# Reading an antibody interface on a STAS domain

The target, a STAS domain-containing protein from Oscillatoriales, poses a mixed chemical problem. Its largely helical site sets a hydrophobic patch of leucine, methionine and phenylalanine beside a run of positively charged arginines and lysines. A binder has to cover the greasy surface while compensating any charged group it shields from water.

Target sequence: MALLIRPSNDFNKKNSSLLQKKLQKILATRSEHCCVVDLASLNSINNYGLMTLFALRRIAKKNDCNLYLINLNDSVKYCLELTGLDQIFEVKQKSRQTHLNSEILCH

The binder is an antibody Fv, starting from: VH: QVQLQQSGPELVRPGASVKMSCKASGYTVADHETHWVKQRPGQALEWIGMIDANLGKITLNQKFRGKATLNVDKSSNTAYMQLSSLTSEDSAVYYCARFNYALDYWGQGTTLTVSS VL: DIQMTQSPASLSASVGETVTITCRASENVDFDLTWYQQKQGKSPQLLVYNMFLLAEGVPSRFSGSGSGTQFSLKINSLQPEDFGGYFCQHDYKSPWTFGGGTKLEVK

Predicted structure:
Amino acid sequence: MALLIRPSNDFNKKNSSLLQKKLQKILATRSEHCCVVDLASLNSINNYGLMTLFALRRIAKKNDCNLYLINLNDSVKYCLELTGLDQIFEVKQKSRQTHLNSEILCH
Amino acid sequence: QVQLQQSGPELVRPGASVKMSCKASGYTVADHETHWVKQRPGQALEWIGMIDANLGKITLNQKFRGKATLNVDKSSNTAYMQLSSLTSEDSAVYYCARFNYALDYWGQGTTLTVSS
Amino acid sequence: DIQMTQSPASLSASVGETVTITCRASENVDFDLTWYQQKQGKSPQLLVYNMFLLAEGVPSRFSGSGSGTQFSLKINSLQPEDFGGYFCQHDYKSPWTFGGGTKLEVK
């Protein structure tokens, strides 16, 4: 079973805080082993976005949940490479044949 | 505006116990981890532990197991730390701090003096 | 426990100078390295988190950098309000530990 997180716009202070609280609440009541963050709506990633990814990773780790990123554009991917964050965040490729609510299973 | 207001200074005798408070305003204390830190002059800060009231999780530095007890009272929006079996080594300034993405807000500190 | 070794222990500098303070972890802490400022008699204040992200309201003359075991805080063009204490901290695993601190004094 996988939990899908799909931000609709660039991160800001408010939507980051709400997302973190929502994830904490869900993982406190469920035994998820896989959490996927879909970054398709981001053209680039700002400091709130980086902070949010660190926070989500920490929340997932605290609950024994693996965190994966999908649908990074080249700009976001390059930013992760420049900062070295590509070494601590796992990027997965979602199959283009997946038509609906993706259930991305943990490996 | 986020603030952490700690209880006033304490002067106690060896062997006693003390309970310090950390009242949060501007946020719900149970929605964040509350961390406790000890500061003695000439020494590095020491992490005591944390409490996450919503998850029901307490993590203590092994050094402080049996020494420190952490609690949160949700109704008063206040975190508490009790220190037991006090010795002169417990004389220090004690901080509470909120974890968000780091320890972003700290209380003003509570000075504990253990003296015979 | 992960030991945090900070250097120098004290540093004298003039307004307008650029200074660098270092922090070394005894084991890898990924990006889980935080810098705080503490003025004498005051509580700590957050400066930099996750190695390189500036806390809200922190001037851009502050910057953090490093790798999994070696970290630096750089202060460009020192201002009078920058003199005081600085220390690093990791939150990679329990117990969290702090560097011994650096006292930055006016020359």
């Amino acid at each position: 079973m996988a939990l899908l997180i799909r931000p609709s716009n660039d991160f800001n202070k408010k939507n980051s805080s709400l997302l973190q609280k929502k994830l904490q609440k869900i993982l406190a009541t469920r035994s998820e082993h896989c959490c996927v963050v879909d970054l398709a709506s981001l053209n680039s990633i700002n400091n709130y976005g980086l902070m949010t990814l660190f926070a989500l990773r920490r929340i997932a780790k605290k609950n024994d949940c693996n965190l994966y990123l999908i649908n990074l554009n080249d700009s976001v991917k390059y930013c992760l490479e420049l900062t070295g964050l590509d070494q601590i965040f796992e990027v997965k490729q979602k199959s283009r044949q997946t038509h609906l609510n993706s259930e991305i299973l943990c490996h | 505006q986020v603030q952490l207001q700690q209880s006033g200074p304490e002067l106690v005798r060896p062997g006693a116990s003390v309970k310090m408070s950390c009242k949060a305003s501007g946020y719900t204390v149970a929605d964040h981890e509350t961390h406790w830190v000890k500061q003695r002059p000439g020494q590095a800060l020491e992490w005591i532990g944390m409490i996450d009231a919503n998850l029901g999780k307490i993590t203590l530095n092994q050094k402080f197991r049996g020494k420190a007890t952490l609690n949160v009272d949700k109704s008063s929006n206040t975190a508490y730390m009790q220190l037991s079996s006090l010795t002169s080594e417990d004389s220090a300034v004690y901080y509470c701090a909120r974890f968000n993405y780091a320890l972003d807000y700290w209380g003003q500190g509570t000075t504990l003096t253990v003296s015979s | 426990d992960i030991q945090m070794t900070q250097s120098p222990a004290s540093l004298s500098a003039s307004v307008g100078e650029t200074v660098t303070i270092t922090c070394r972890a005894s084991e890898n802490v990924d990006f889980d390295l935080t810098w705080y400022q503490q003025k004498q008699g005051k509580s700590p204040q957050l400066l930099v988190y996750n190695m390189f992200l500036l806390a809200e309201g922190v001037p851009s003359r502050f910057s953090g950098s490093g790798s999994g075991t070696q970290f630096s805080l750089k202060i460009n063009s020192l201002q009078p309000e920058d003199f005081g204490g600085y220390f690093c901290q990791h939150d990679y695993k329990s117990p969290w530990t702090f560097g011994g601190g650096t006292k930055l004094e006016v020359k």

Binder residues carry the label VH or VL, and all others belong to the target. Numbering runs sequentially along each chain and follows no antibody scheme. All structures and outcomes here come from computation, not from an assay.

At the start, VL supplies most of the hydrophobic packing, around the target's Phe54, while acidic VH residues face Arg58 and Lys62. Each trial edits the best design so far, called the incumbent, and is compared with it.

## CDR-L1 and the hydrophobic patch

Trial 1 makes the edit VL Asp30Gln. The aspartate, in CDR-L1, forms a salt bridge with the target's Arg57 and packs against Ile88. With this edit, the binder is predicted to bind more strongly, and the variant becomes the incumbent.

The glutamine hydrogen-bonds to Arg57 and still touches Ile88, while VL Phe52 gains contact with Leu85. A neutral amide probably suits this boundary between charged and greasy surface, since it can partner the arginine and costs less to strip of water than a carboxylate.

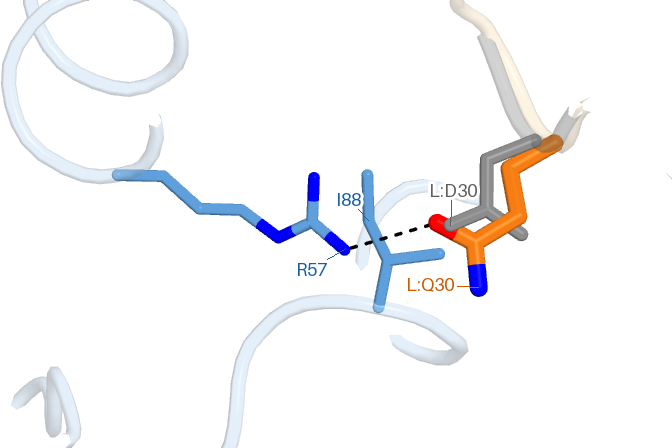
VL Asp30Gln beside the target's Arg57 and Ile88, with the old side chain in gray, the new one in orange and target residues in blue. These views use one predicted model apiece and draw its polar contacts as dashes; the text follows the consensus of the predictions, so the two can differ.

Trial 2 combines VL Phe31Gly and VL Leu53Thr. The phenylalanine lies against the target's Phe54, Thr83, Gly84, Leu85 and Ile88, and the leucine, in CDR-L2, against Asn47, Leu50, Met51 and Phe54. The predicted outcome for engagement of the target is a large loss, so the incumbent stays.

The variant cannot be placed on the target with confidence, which leaves no new contacts to read. Glycine removes a whole ring, and threonine is shorter and more polar than leucine, so the pair plausibly strips away much of the hydrophobic cover. The share due to each edit is unknown.

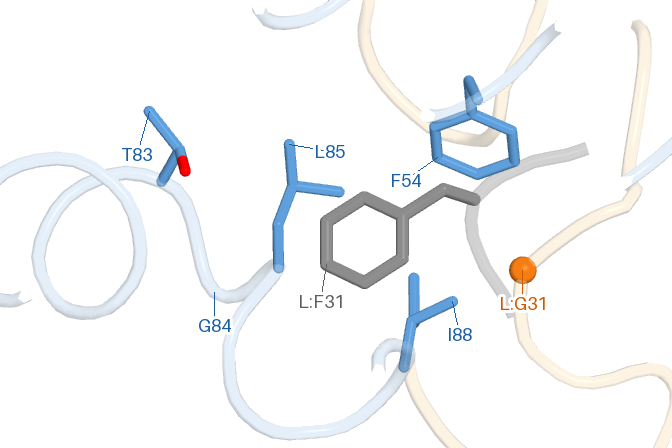
VL Phe31Gly with the target's Phe54, Thr83, Gly84, Leu85 and Ile88.

## The charged face and the rim

Trial 3 pairs VH Leu55Gln with VL Met51Ser. The leucine, in CDR-H2, rests on the target's Lys62, whereas the methionine, in CDR-L2, has no consistent contact with the target. Together the substitutions enhance predicted affinity, and both enter the incumbent.

VH Gln55 only grazes Gln24 and Lys62, and VL Ser51 makes no lasting contact either. Elsewhere, VL Tyr92 gains a backbone hydrogen bond to Lys61, and VL Phe52 loses touch with Thr83. Polar side chains may suit these peripheral positions better than greasy ones, but neither edit can be credited alone.

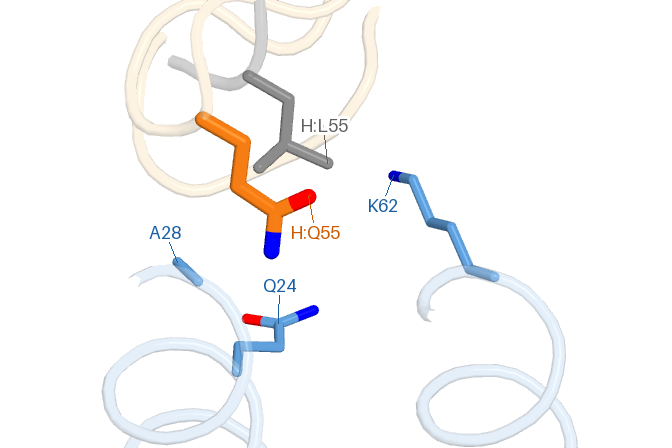
VH Leu55Gln with the target's Gln24, Ala28 and Lys62.

Trial 4 tests VH Glu33Trp in CDR-H1, where the glutamate forms salt bridges with the target's Arg58 and Lys62. The edit leaves the antibody a far weaker binder in the prediction, and it is dropped.

No reliable pose emerges. Tryptophan cannot balance the positive charges as a carboxylate does, and its large ring may also crowd them. Either effect, or both, could account for the loss.

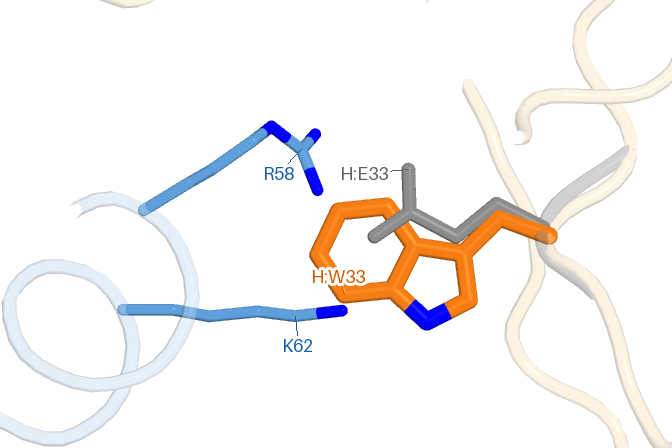
VH Glu33Trp, laid onto the earlier design's pose, with the target's Arg58 and Lys62.

Trial 5 introduces VL Glu56Phe in CDR-L2, replacing a glutamate that pairs with the target's Lys13. The variant's modelled grip neither tightens nor loosens appreciably, so the incumbent keeps the glutamate.

The phenylalanine gives up the salt bridge and packs against Tyr48 instead. The new contact may offset the lost one, or this edge of the site may simply contribute little.

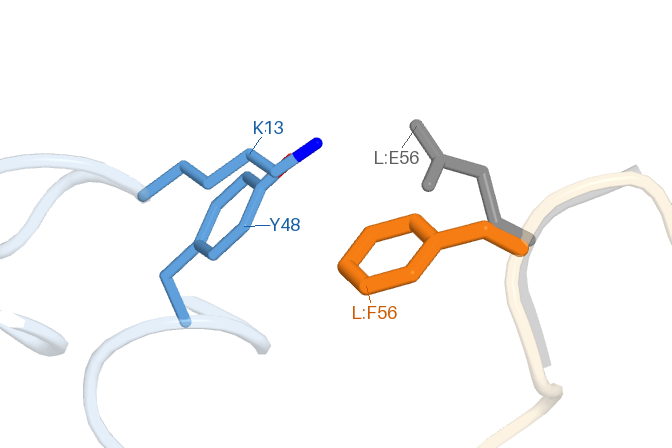
VL Glu56Phe with the target's Lys13 and Tyr48.

Trial 6 makes VH Asp52Glu, at a CDR-H2 position that forms a salt bridge with the target's Lys62. Against the target, the variant is predicted to perform on par with the incumbent and is not adopted.

Glutamate makes the same salt bridge. Lysine is long and flexible, so it can probably adjust to a carboxylate carried one methylene farther out.

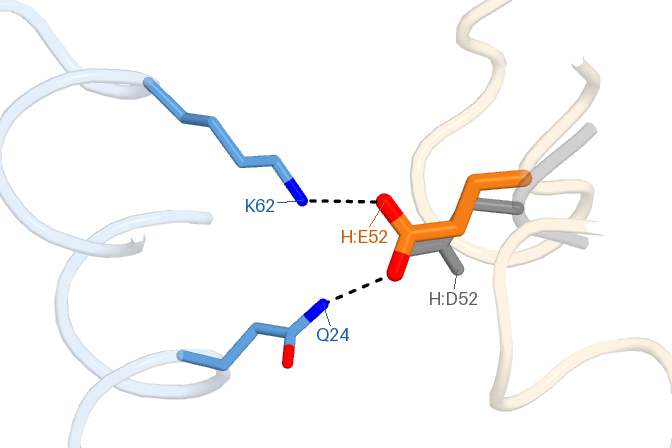
VH Asp52Glu with the target's Gln24 and Lys62.

## CDR-L2 against the target's helix

Trial 7 tests VL Leu53Tyr, changing the leucine that nestles among the target's Asn47, Leu50, Met51 and Phe54. If the binder is edited this way, it is expected to bind much less strongly, so the leucine stays.

Tyrosine still touches Asn47, Met51 and Phe54 but loses Leu50, and the neighboring VL Phe52 comes away from both Leu50 and Phe54. On the other side, VH Gln55 reaches Ala28, and VH Tyr101 hydrogen-bonds to Ser16 and Gln20. The long phenol side chain seems to shift the binder off the hydrophobic patch, and the contacts gained elsewhere apparently cannot make up for that.

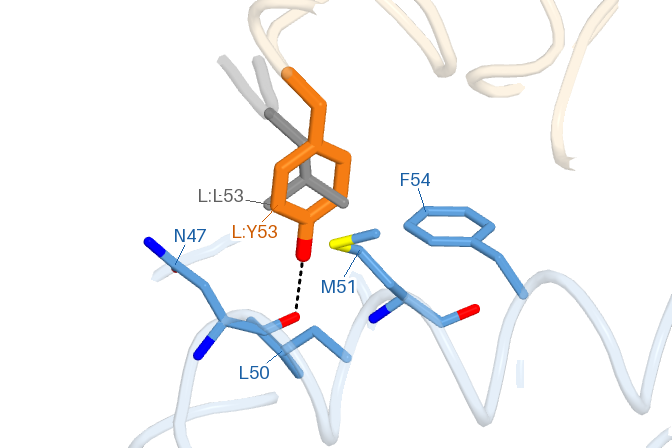
VL Leu53Tyr with the target's Asn47, Leu50, Met51 and Phe54.

Trial 8 puts VL Leu53Pro at the same spot, again removing the leucine that spans the target's Asn47, Leu50, Met51 and Phe54. The computed outcome is a large loss of engagement, and the incumbent is unchanged.

Proline merely brushes Phe54, although VL Phe52 regains Thr83. Its ring folds back onto the backbone and probably lacks the reach to fill the space. It may also distort the loop.

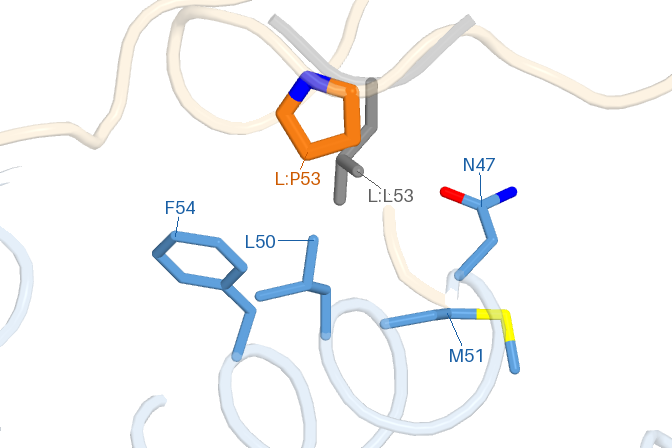
VL Leu53Pro with the target's Asn47, Leu50, Met51 and Phe54.

## CDR-H3 and CDR-H2 along the basic residues

Trial 9 makes VH Phe99Gln in CDR-H3, where the phenylalanine packs against the target's Arg58. The substitution is about neutral for predicted affinity and is not carried forward.

Glutamine also lies against Arg58, and VH Gln55 picks up Ala28. An aromatic ring can interact favorably with an arginine's charged group, but this contact does not appear to depend on one.

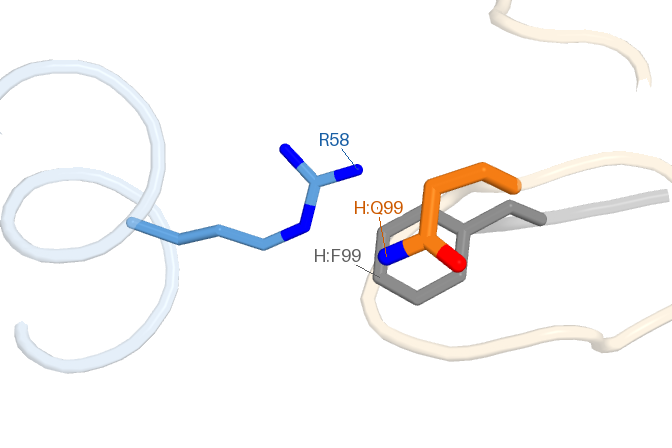
VH Phe99Gln with the target's Arg58.

Trial 10 replaces the same ring on the target's Arg58 through VH Phe99Met. This leaves the antibody an equally good binder, as modelled, and the incumbent retains phenylalanine.

Methionine preserves the packing on Arg58. Since aromatic, polar and sulfur-containing side chains fare alike, the position probably accepts a range of chemistries that can lie along the arginine.

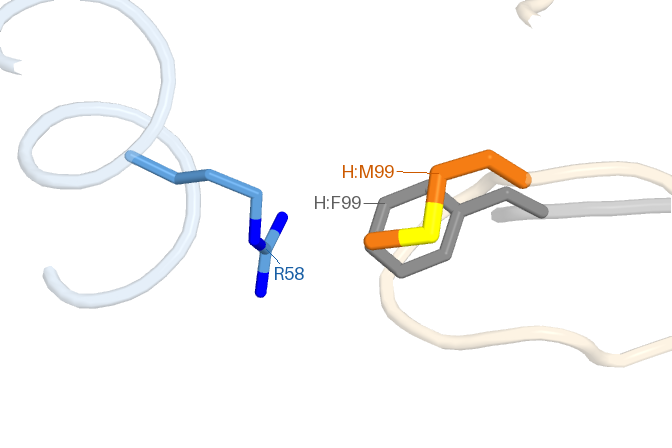
VH Phe99Met with the target's Arg58.

Trial 11 tests VH Gln55Asn, shortening a side chain that only skims the target's Gln24 and Lys62. The predicted grip stays about the same, and glutamine remains in the incumbent.

Asparagine makes no persistent contact with the target. Losing the glutamine's light touch costs nothing evident, which suggests that direct contact from this position matters little.

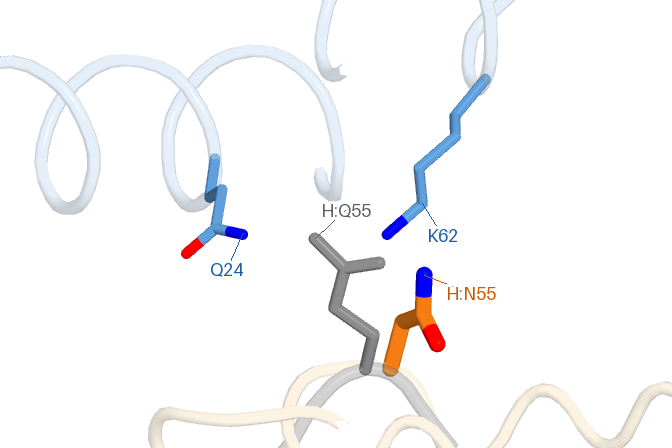
VH Gln55Asn with the target's Gln24 and Lys62.

## Around the target's Met51 and Phe54

Trial 12 introduces VL Leu53His, exchanging the leucine that sits against the target's Asn47, Leu50, Met51 and Phe54. The variant performs on par with the incumbent in the prediction and does not replace it.

Histidine packs on Leu50, Met51 and Phe54 and hydrogen-bonds to Asn47. VH Tyr101 gains packing on Gln20 and Ala55 and a hydrogen bond to Gln20, while VL Tyr49 loses Met51. Set beside tyrosine and proline, this suggests that size and shape matter more here than strict hydrophobicity. The compact ring covers the same surface as leucine without dislodging VL Phe52.

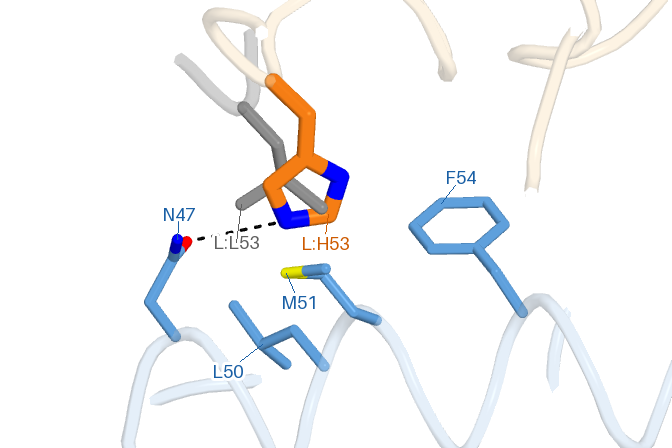
VL Leu53His with the target's Asn47, Leu50, Met51 and Phe54.

Trial 13 combines VL Asn50Met and VL Tyr92Trp. The asparagine, in CDR-L2, packs on the target's Phe54, and the tyrosine, in CDR-L3, makes a backbone hydrogen bond with Lys61. So edited, the binder is predicted to bind less strongly, and neither edit is kept.

Methionine still touches Phe54, tryptophan keeps the hydrogen bond and adds packing on Lys61, and VL Phe52 gains Thr83. These contacts do not explain the decline, and it cannot be assigned to either edit. More contact does not by itself mean a better design.

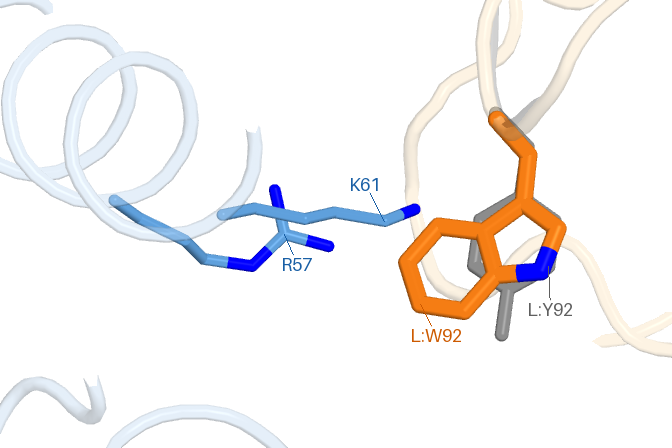
VL Tyr92Trp with the target's Arg57 and Lys61.

## The VH loops

Trial 14 makes VH Tyr101Asn in CDR-H3, where the tyrosine packs against the target's Met51. The predicted outcome for engagement is an improvement, and the variant becomes the incumbent.

Asparagine also packs against Met51, so the contacts offer no clear explanation. One possibility is that the smaller side chain fits more easily while preserving the same touch.

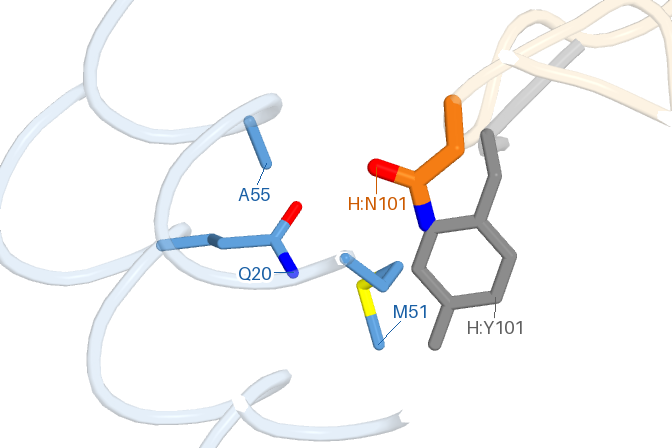
VH Tyr101Asn with the target's Gln20, Met51 and Ala55.

Trial 15 pairs VH Asp52Arg with VH Phe99Gly. The aspartate forms a salt bridge with the target's Lys62, and the phenylalanine lies on Arg58. The substitutions sharply reduce computed affinity, and the incumbent stands.

The predicted complex is too uncertain to yield contacts. Arginine brings a positive charge toward a lysine, while glycine removes the side chain covering Arg58 and makes the loop more flexible. Both are plausible causes. The tolerated variants at these positions kept the negative charge and the packing, respectively.

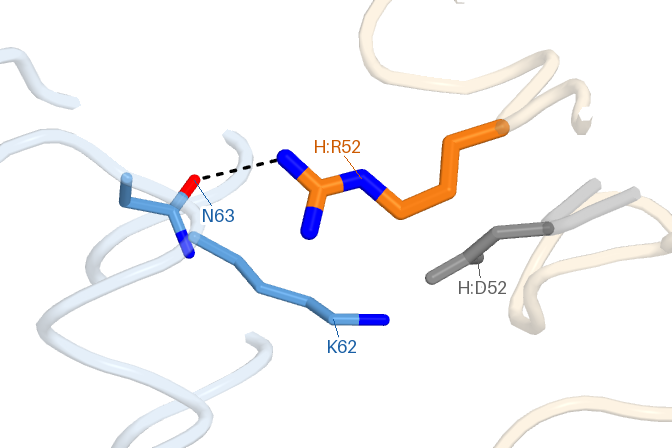
VH Asp52Arg with the target's Lys62 and Asn63.

## The whole interface

The best design overall is the incumbent from trial 14, carrying VL Asp30Gln, VL Met51Ser, VH Leu55Gln and VH Tyr101Asn. It is predicted to bind far better than the starting design, and its interface is modelled with confidence. In that model, VH Gln55 rests on the target's Ala28, VH Lys57 hydrogen-bonds to the backbone of Lys62, and VL Glu56 hydrogen-bonds to Tyr48 alongside its salt bridge with Lys13.

Its sequences are: VH: QVQLQQSGPELVRPGASVKMSCKASGYTVADHETHWVKQRPGQALEWIGMIDANQGKITLNQKFRGKATLNVDKSSNTAYMQLSSLTSEDSAVYYCARFNNALDYWGQGTTLTVSS VL: DIQMTQSPASLSASVGETVTITCRASENVQFDLTWYQQKQGKSPQLLVYNSFLLAEGVPSRFSGSGSGTQFSLKINSLQPEDFGGYFCQHDYKSPWTFGGGTKLEVK

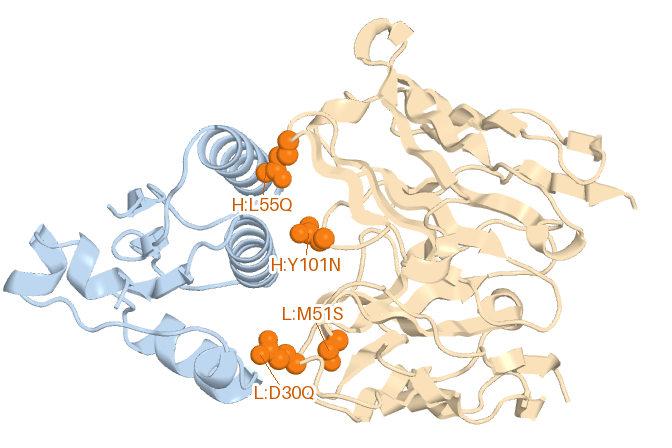
The whole final complex, with the target in pale blue, the binder in pale orange and the side chains that differ from the start as orange spheres.

## What this target wants from a binder

The predictions favor close cover of the hydrophobic patch around the target's Phe54, supplied by the rings of VL Phe31 and VL Phe52 and a medium-sized side chain at VL 53. Leucine or histidine serves there, whereas tyrosine and proline are strongly disfavored. Opposite Arg58 and Lys62, they favor keeping VH Glu33 and an acid of either length at VH 52. VH 99 accepts phenylalanine, glutamine or methionine against Arg58.

Neutral amides are favored at VL 30, between Arg57 and Ile88, and at VH 101, beside Met51. A polar VH 55 and a serine at VL 51 are supported as a pair, while VL 56 takes glutamate or phenylalanine.

The predictions argue against tryptophan at VH 33. They also disfavor three combinations whose individual edits remain untested: shrinking VL 31 and VL 53 together, reversing the charge at VH 52 while removing the VH 99 side chain, and enlarging both VL 50 and VL 92.